Interviewer: The target is a GYD family protein, with this sequence: MPLYLSKFSYTPDTWARLINNPEDRRKAAQAYIESVGGKLHGFWYAFGTHDGYNLWEAPDNVSMAAVALAISGGGALSSFETTVLLSVEESMEAMRQAAKIRYQSPGAVQQPEVTVD

The starting minibinder is: SAARYRIPVTMPAGVTLEDIDAALDWAREHVGLEPGTVFEINNLADGATLTVEVLRDGSFRVTVRRDRRRQ

Predicted starting complex, target first:
Amino acid sequence: MPLYLSKFSYTPDTWARLINNPEDRRKAAQAYIESVGGKLHGFWYAFGTHDGYNLWEAPDNVSMAAVALAISGGGALSSFETTVLLSVEESMEAMRQAAKIRYQSPGAVQQPEVTVD
Amino acid sequence: SAARYRIPVTMPAGVTLEDIDAALDWAREHVGLEPGTVFEINNLADGATLTVEVLRDGSFRVTVRRDRRRQ
Repeated sequence: MPLYLSKFSYTPDTWARLINNPEDRRKAAQAYIESVGGKLHGFWYAFGTHDGYNLWEAPDNVSMAAVALAISGGGALSSFETTVLLSVEESMEAMRQAAKIRYQSPGAVQQPEVTVD
Repeated sequence: SAARYRIPVTMPAGVTLEDIDAALDWAREHVGLEPGTVFEINNLADGATLTVEVLRDGSFRVTVRRDRRRQ
């Protein structure tokens, strides 16, 4: 399954509620993600530009987008941004494939040992 | 009570308008979306930005803004 990293921030109202009655928010995120057959791998607060991060999997773009919208549509968040992650192994394979696709223009300048160009 | 709830939702590379349409249908059917929510959906593969307002009857008001085409 594709691996995603999401950055989120809570609204001030949400922070006020959590400070008054702290709860484990991983369970809510996990429920949305598992409802599409995904997995939650990690949930961290950061307290910087973004309030937290989720590392998670979902089967495809539609299921990932559905979870992102469901999480965002509950009124607790002020932002939600998701990126797809590739493993080093996946990225190395992509690099090998890119090397095979290298463009050779029809009429490209031939090796200098061909002096008639 | 949450008037004018607007949230930027930035998608990863490769997500299309069709993907969002299907995702909205799924989310409405399975989890419900809070009326009054306004998604600003960014970074779509189609070069579009999508504004989606969840209406009180559960339907959506959708506005599409497209970037200049690169073709």

Every structure and binding outcome here comes from prediction rather than measurement.

What happens to binding when the binder carries T10H and P12A?

Designer: It probably deteriorates sharply. In the binder's first strand, His10 keeps threonine's backbone hydrogen bonds to target Phe80 and Thr82. In the following loop, Ala12 adds a backbone bond to target Thr82 but loses proline's packing against target Met64 and Val84. Binder Asp19 also loses its hydrogen bond to target Asn61. These losses may explain the drop, though neither replacement can be blamed alone.

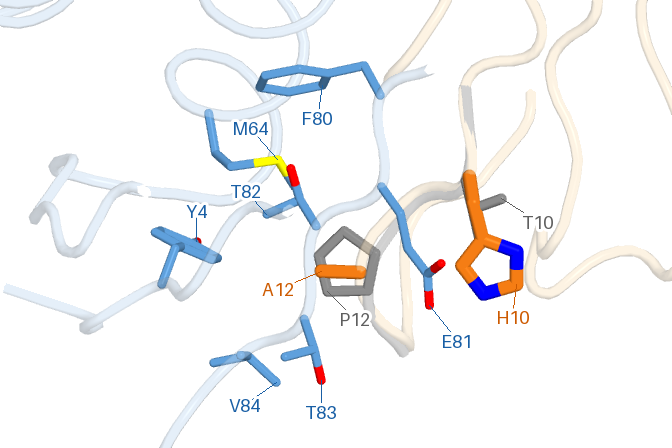
T10H and P12A near target Met64, Phe80, Thr82 and Val84, with old side chains gray, new ones orange and target residues blue. These views use one predicted model apiece and draw its polar contacts as dashes; the description keeps to bonds found in a majority of the models.

Interviewer: Do P12L and V15A make this a weaker binder?

Designer: Yes, it is predicted to be much weaker. Binder Pro12 nestles among target Tyr4, Met64, Thr82, Thr83 and Val84, while Val15, in the same binder loop, touches target Asn61. The variant has no reliable bound arrangement. Losing proline's rigidity or valine's bulk could unsettle the loop.

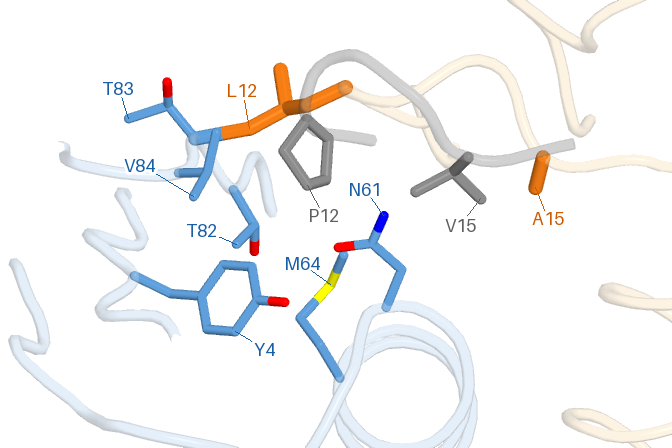
P12L and V15A near target Tyr4, Asn61, Met64 and Val84.

Interviewer: Assess whether D19W damages binding.

Designer: It does; predicted binding suffers badly. Asp19, in the binder's first helix, hydrogen-bonds to target Asn61 and rests against target Val62. With tryptophan, the binder cannot be placed with confidence. The large ring probably cannot reproduce that compact polar contact.

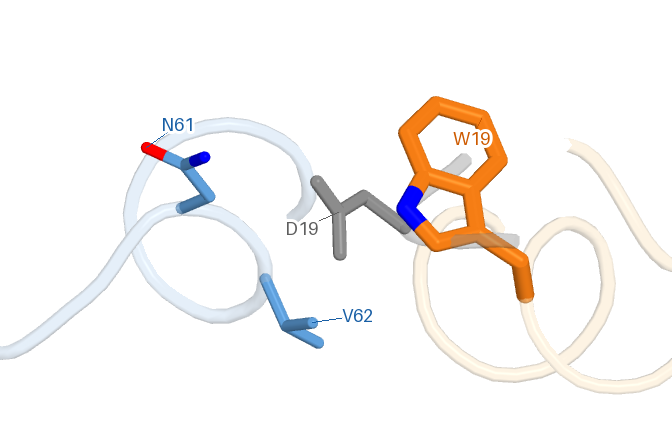
D19W overlaid on the baseline's pose, beside target Asn61 and Val62.

Interviewer: And the smaller D19S: good idea or bad idea for binding?

Designer: Bad idea; modelled binding drops steeply, again without a dependable pose. Serine can form hydrogen bonds, but may be too short to reach target Asn61. Since both large and small replacements fail, aspartate's particular reach and chemistry seem to matter.

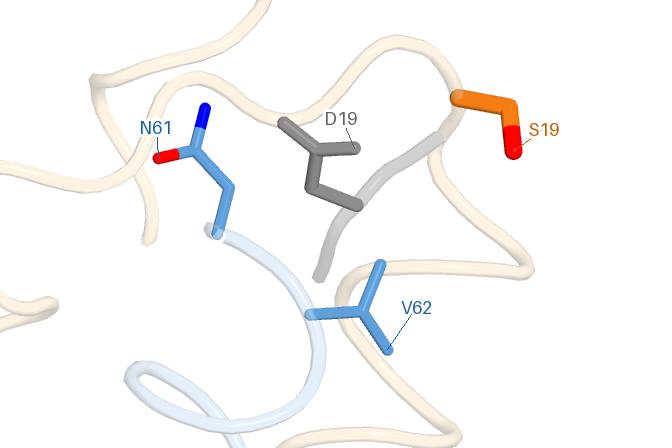
D19S overlaid on the baseline's pose, beside target Asn61 and Val62.

Interviewer: Would A27L with F39N bind any differently from the baseline?

Designer: Yes, far more weakly in the prediction. Ala27, in the binder's first helix, only grazes target Ala66, while Phe39, in its second strand, covers target Leu69, Ser72 and Gly73. No convincing complex emerges. Putting polar asparagine where a hydrophobic ring belongs is a plausible cost, but this pair cannot tell us what leucine contributes.

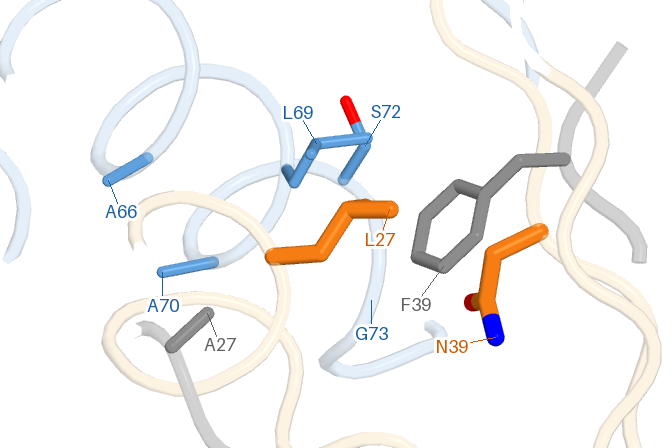
A27L and F39N overlaid on the baseline's pose, near target Ala66, Leu69, Ser72 and Gly73.

Interviewer: Does the variant with A23I and A27V retain less affinity than the baseline?

Designer: Yes, it is expected to retain far less. Binder Ala23 sits in the first helix, directly against Ala65 and Ala66 of a target helix. The variant's placement is uncertain. Alanines let helices approach closely, so the branched side chains may hold them apart, although their separate effects are unknown.

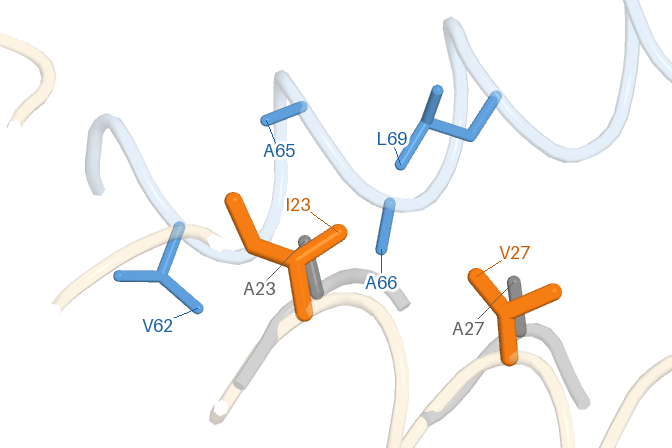
A23I and A27V opposite target Val62, Ala65, Ala66 and Leu69.

Interviewer: What happens to binding with V15F?

Designer: It probably deteriorates a great deal. The binder's loop valine lies against target Asn61, and phenylalanine leaves no trustworthy pose to inspect. My inference is that this spot lacks room for an aromatic ring.

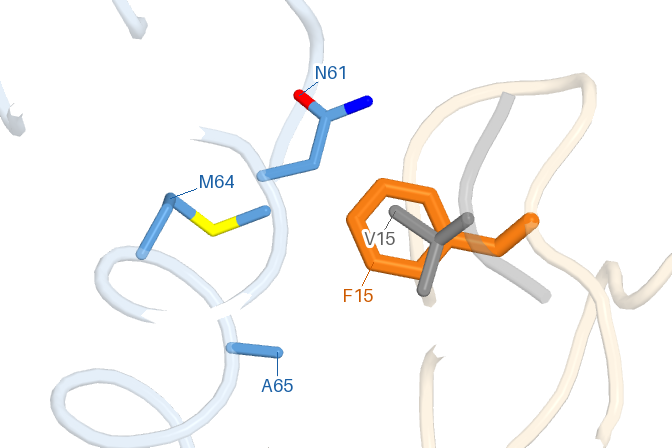
V15F near target Asn61, Met64 and Ala65.

Interviewer: Does W26T weaken the binder?

Designer: Yes, computed binding is much weaker. Trp26 reaches from the binder's first helix to target Ser35, Val36 and Ala66, whereas threonine reaches only Ala66. The binder shifts, and other contacts go, including its Gly14 backbone bond to target Asn61. The broad ring appears to steady the interface by bridging target helices.

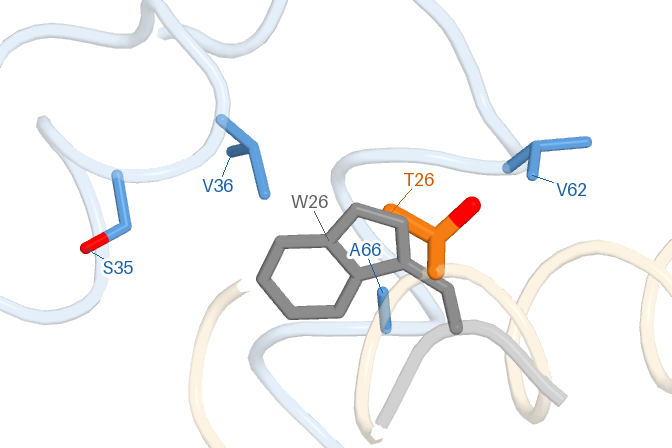
W26T near target Ser35, Val36 and Ala66.

Interviewer: Assess whether P8K damages binding.

Designer: It doesn't; predicted binding improves, and this variant becomes the baseline. Pro8, in the binder's first strand, touches target Ser79 and makes a backbone hydrogen bond with target Phe80. Lys8 gives up the Ser79 contact, keeps the bond and adds another to the backbone of target Ser78. Proline has no backbone NH to donate, so the gain probably comes from fuller strand pairing rather than lysine's charge.

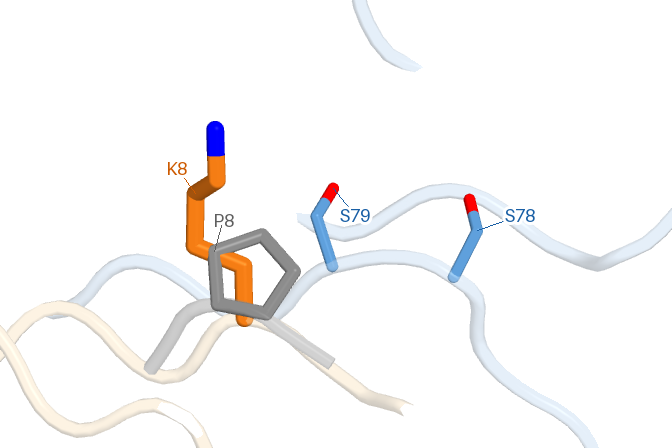
P8K beside target Ser78 and Ser79.

Interviewer: A23F with T37Q: good idea or bad idea?

Designer: Bad idea; expected binding falls far below the new baseline. Thr37, in the binder's second strand, only brushes target Gly73, whereas binder Ala23 fits against target Ala65 and Ala66. The variant finds no clear docking position. I suspect crowding by phenylalanine, but glutamine's part cannot be separated out.

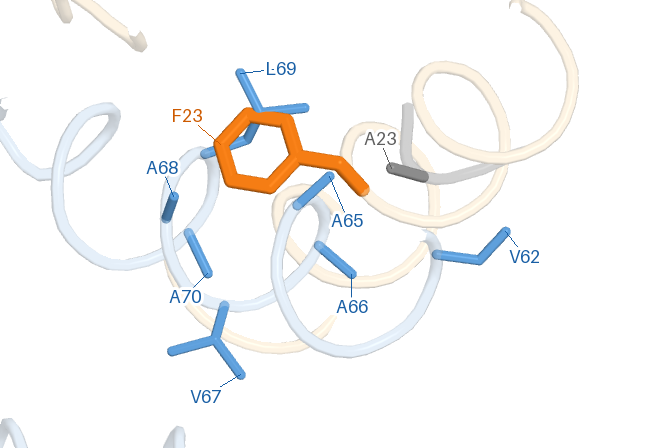
A23F overlaid on the baseline's pose, near target Ala65, Ala66 and Leu69.

Interviewer: Would F39A alone leave binding any different?

Designer: Yes, it is predicted to be weaker. Alanine makes no consistent target contact, giving up the ring's packing against target Leu69, Ser72 and Gly73. A new backbone bond between binder Glu34 and target Gly73 apparently does not make up for the uncovered surface.

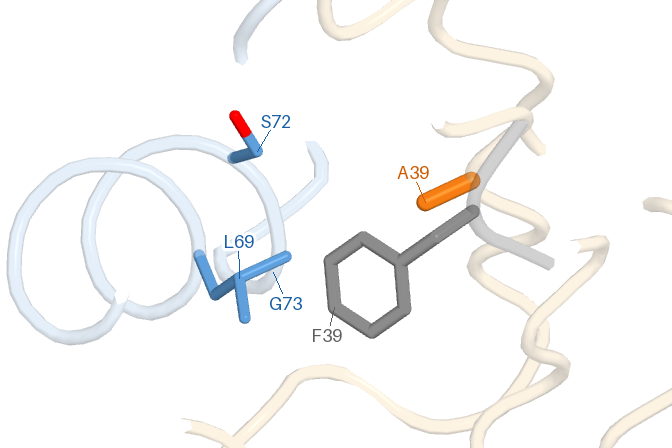
F39A opposite target Leu69, Ser72 and Gly73.

Interviewer: Does the variant with I7Q and K8F retain less affinity?

Designer: Yes, its modelled affinity is lower. In the binder's first strand, Ile7 lies against target Ser72, Leu77, Ser78 and Ser79. Glutamine keeps only Ser72 of these and picks up target Gly75. Binder Phe8 preserves the backbone pairing and touches target Ser79. That suggests lost hydrophobic packing at position 7, though the replacements come together and binder Asp19 also loses its bond to target Asn61.

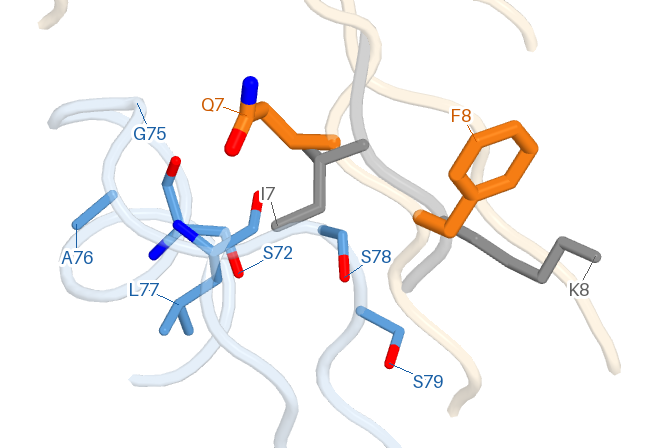
I7Q and K8F near target Ser72, Gly75, Leu77 and Ser79.

Interviewer: What happens when the binder carries A23L?

Designer: Binding probably deteriorates severely. The close fit against target Ala65 and Ala66 gives way to a complex too uncertain to interpret. Here position 23 changes alone, which supports the idea that the earlier isoleucine and phenylalanine are also too large.

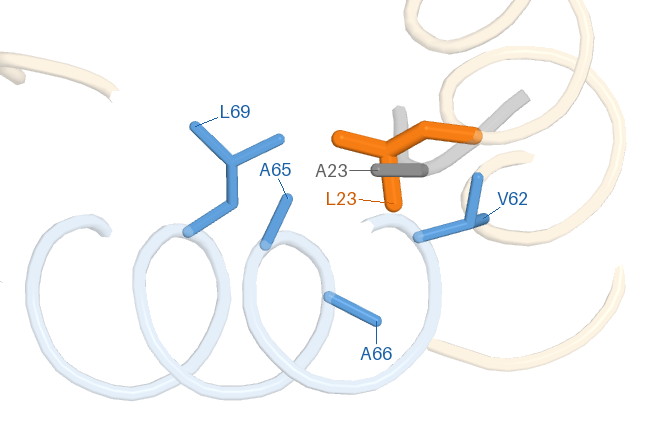
A23L opposite target Val62, Ala65, Ala66 and Leu69.

Interviewer: Do I7V and T10V make a weaker binder?

Designer: No, predicted binding is essentially unchanged, and the baseline stays. Binder Val7 touches the same target residues as isoleucine. Binder Val10, shaped much like threonine, keeps the backbone bonds to target Phe80 and Thr82 and the packing against Glu81. New contacts appear, including a salt bridge from binder Lys8 to target Glu81, but bring no evident benefit.

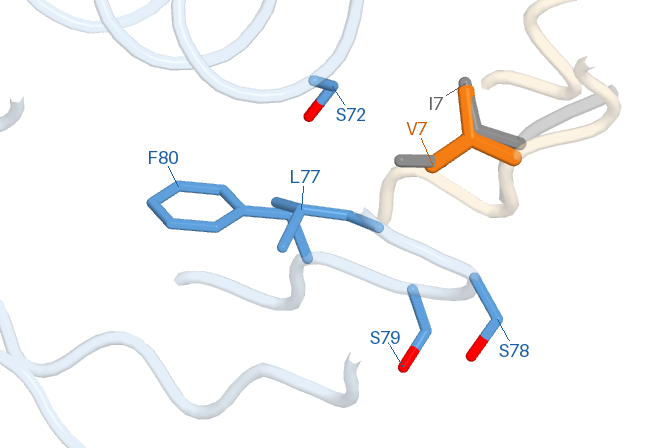
I7V beside target Ser72, Leu77, Ser78 and Ser79.

Interviewer: Assess whether D19S damages binding now that the binder has Lys8.

Designer: It does; computed binding again suffers greatly. Serine loses the hydrogen bond to target Asn61 and scarcely reaches target Val62. Binder Gly14 and Ala22 also lose their respective contacts with those residues. Better strand pairing apparently cannot compensate for loosening this patch.

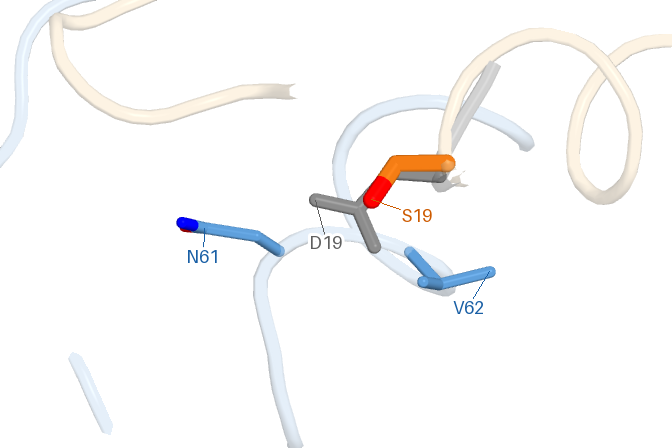
D19S beside target Asn61 and Val62.

Interviewer: G14N with A23E: good idea or bad idea?

Designer: Bad idea; predicted binding plunges, and no credible pose remains. Binder Gly14 bonds to target Asn61 through its backbone, and asparagine could alter that loop's shape. Glutamate brings bulk and charge to the nonpolar face of target Ala65 and Ala66. Either could be responsible.

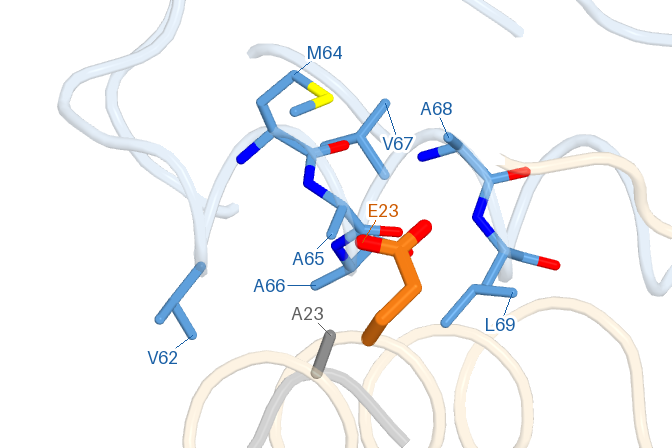
A23E overlaid on the baseline's pose, near target Val62, Ala65 and Ala66.

Interviewer: Would I7V with A27L bind any differently from the baseline?

Designer: Yes, more strongly by prediction, so both replacements enter the baseline. Binder Val7 keeps isoleucine's contacts, while Leu27 reaches target Leu69 and Ala70, where alanine only skims target Ala66. Nearby packing rearranges: binder Val9 gains contact with target Leu69 as binder Leu24 loses it, and binder Leu33 meets target Gly73. Leucine filling hydrophobic space is the likeliest explanation, though no variant isolates it. This also makes F39N the stronger suspect in its earlier pairing with A27L.

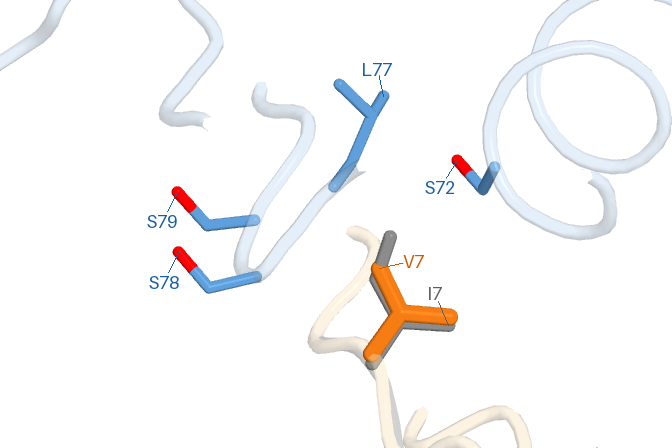
I7V near target Ser72, Leu77, Ser78 and Ser79.

Interviewer: Does the V31I variant retain less affinity than that baseline?

Designer: No, it is expected to retain about the same, and the replacement is not kept. Either side chain in this binder loop rests on target Tyr32. Binder Leu27 gains contact with target Ala66 while binder Leu33 loses target Gly73, so the extra carbon seems to add little.

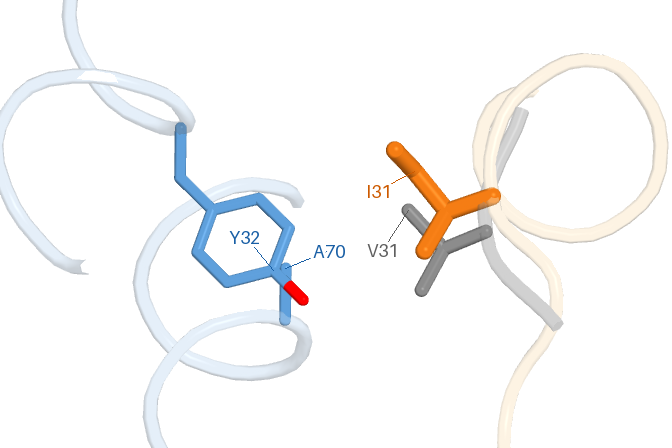
V31I near target Tyr32 and Ala70.

Interviewer: Which design comes out best overall?

Designer: The one carrying I7V, P8K and A27L. It is predicted to bind better than the starting design, with a confidently modelled interface. Its sequence is: SAARYRVKVTMPAGVTLEDIDAALDWLREHVGLEPGTVFEINNLADGATLTVEVLRDGSFRVTVRRDRRRQ

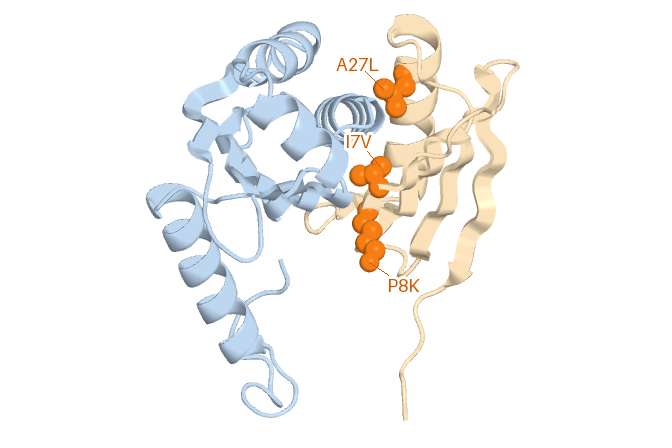
The whole final complex, with the target pale blue, the binder pale orange, and the I7V, P8K and A27L side chains as orange spheres.

Interviewer: What does this target want from a binder?

Designer: The predictions favor a binder strand that pairs with the backbone of target Ser78, Phe80 and Thr82. That means a backbone NH at binder position 8, as lysine provides, with hydrophobic isoleucine or valine at 7 and threonine or valine at 10.

Against the target's helices, they favor nonpolar side chains sized to the available space. Binder Ala23 stays small opposite target Ala65 and Ala66, Leu27 reaches target Leu69 and Ala70, and the rings of binder Trp26 and Phe39 cover broader surfaces. Valine and isoleucine serve about equally at binder position 31. Around target Asn61 and Met64, the predictions favor keeping binder Asp19 and the loop containing Pro12, Gly14 and Val15.

The clearest things to avoid in the binder are proline at 8, an aromatic ring at 15, loss of the aspartate at 19, bulk at 23, and small side chains at 26 or 39.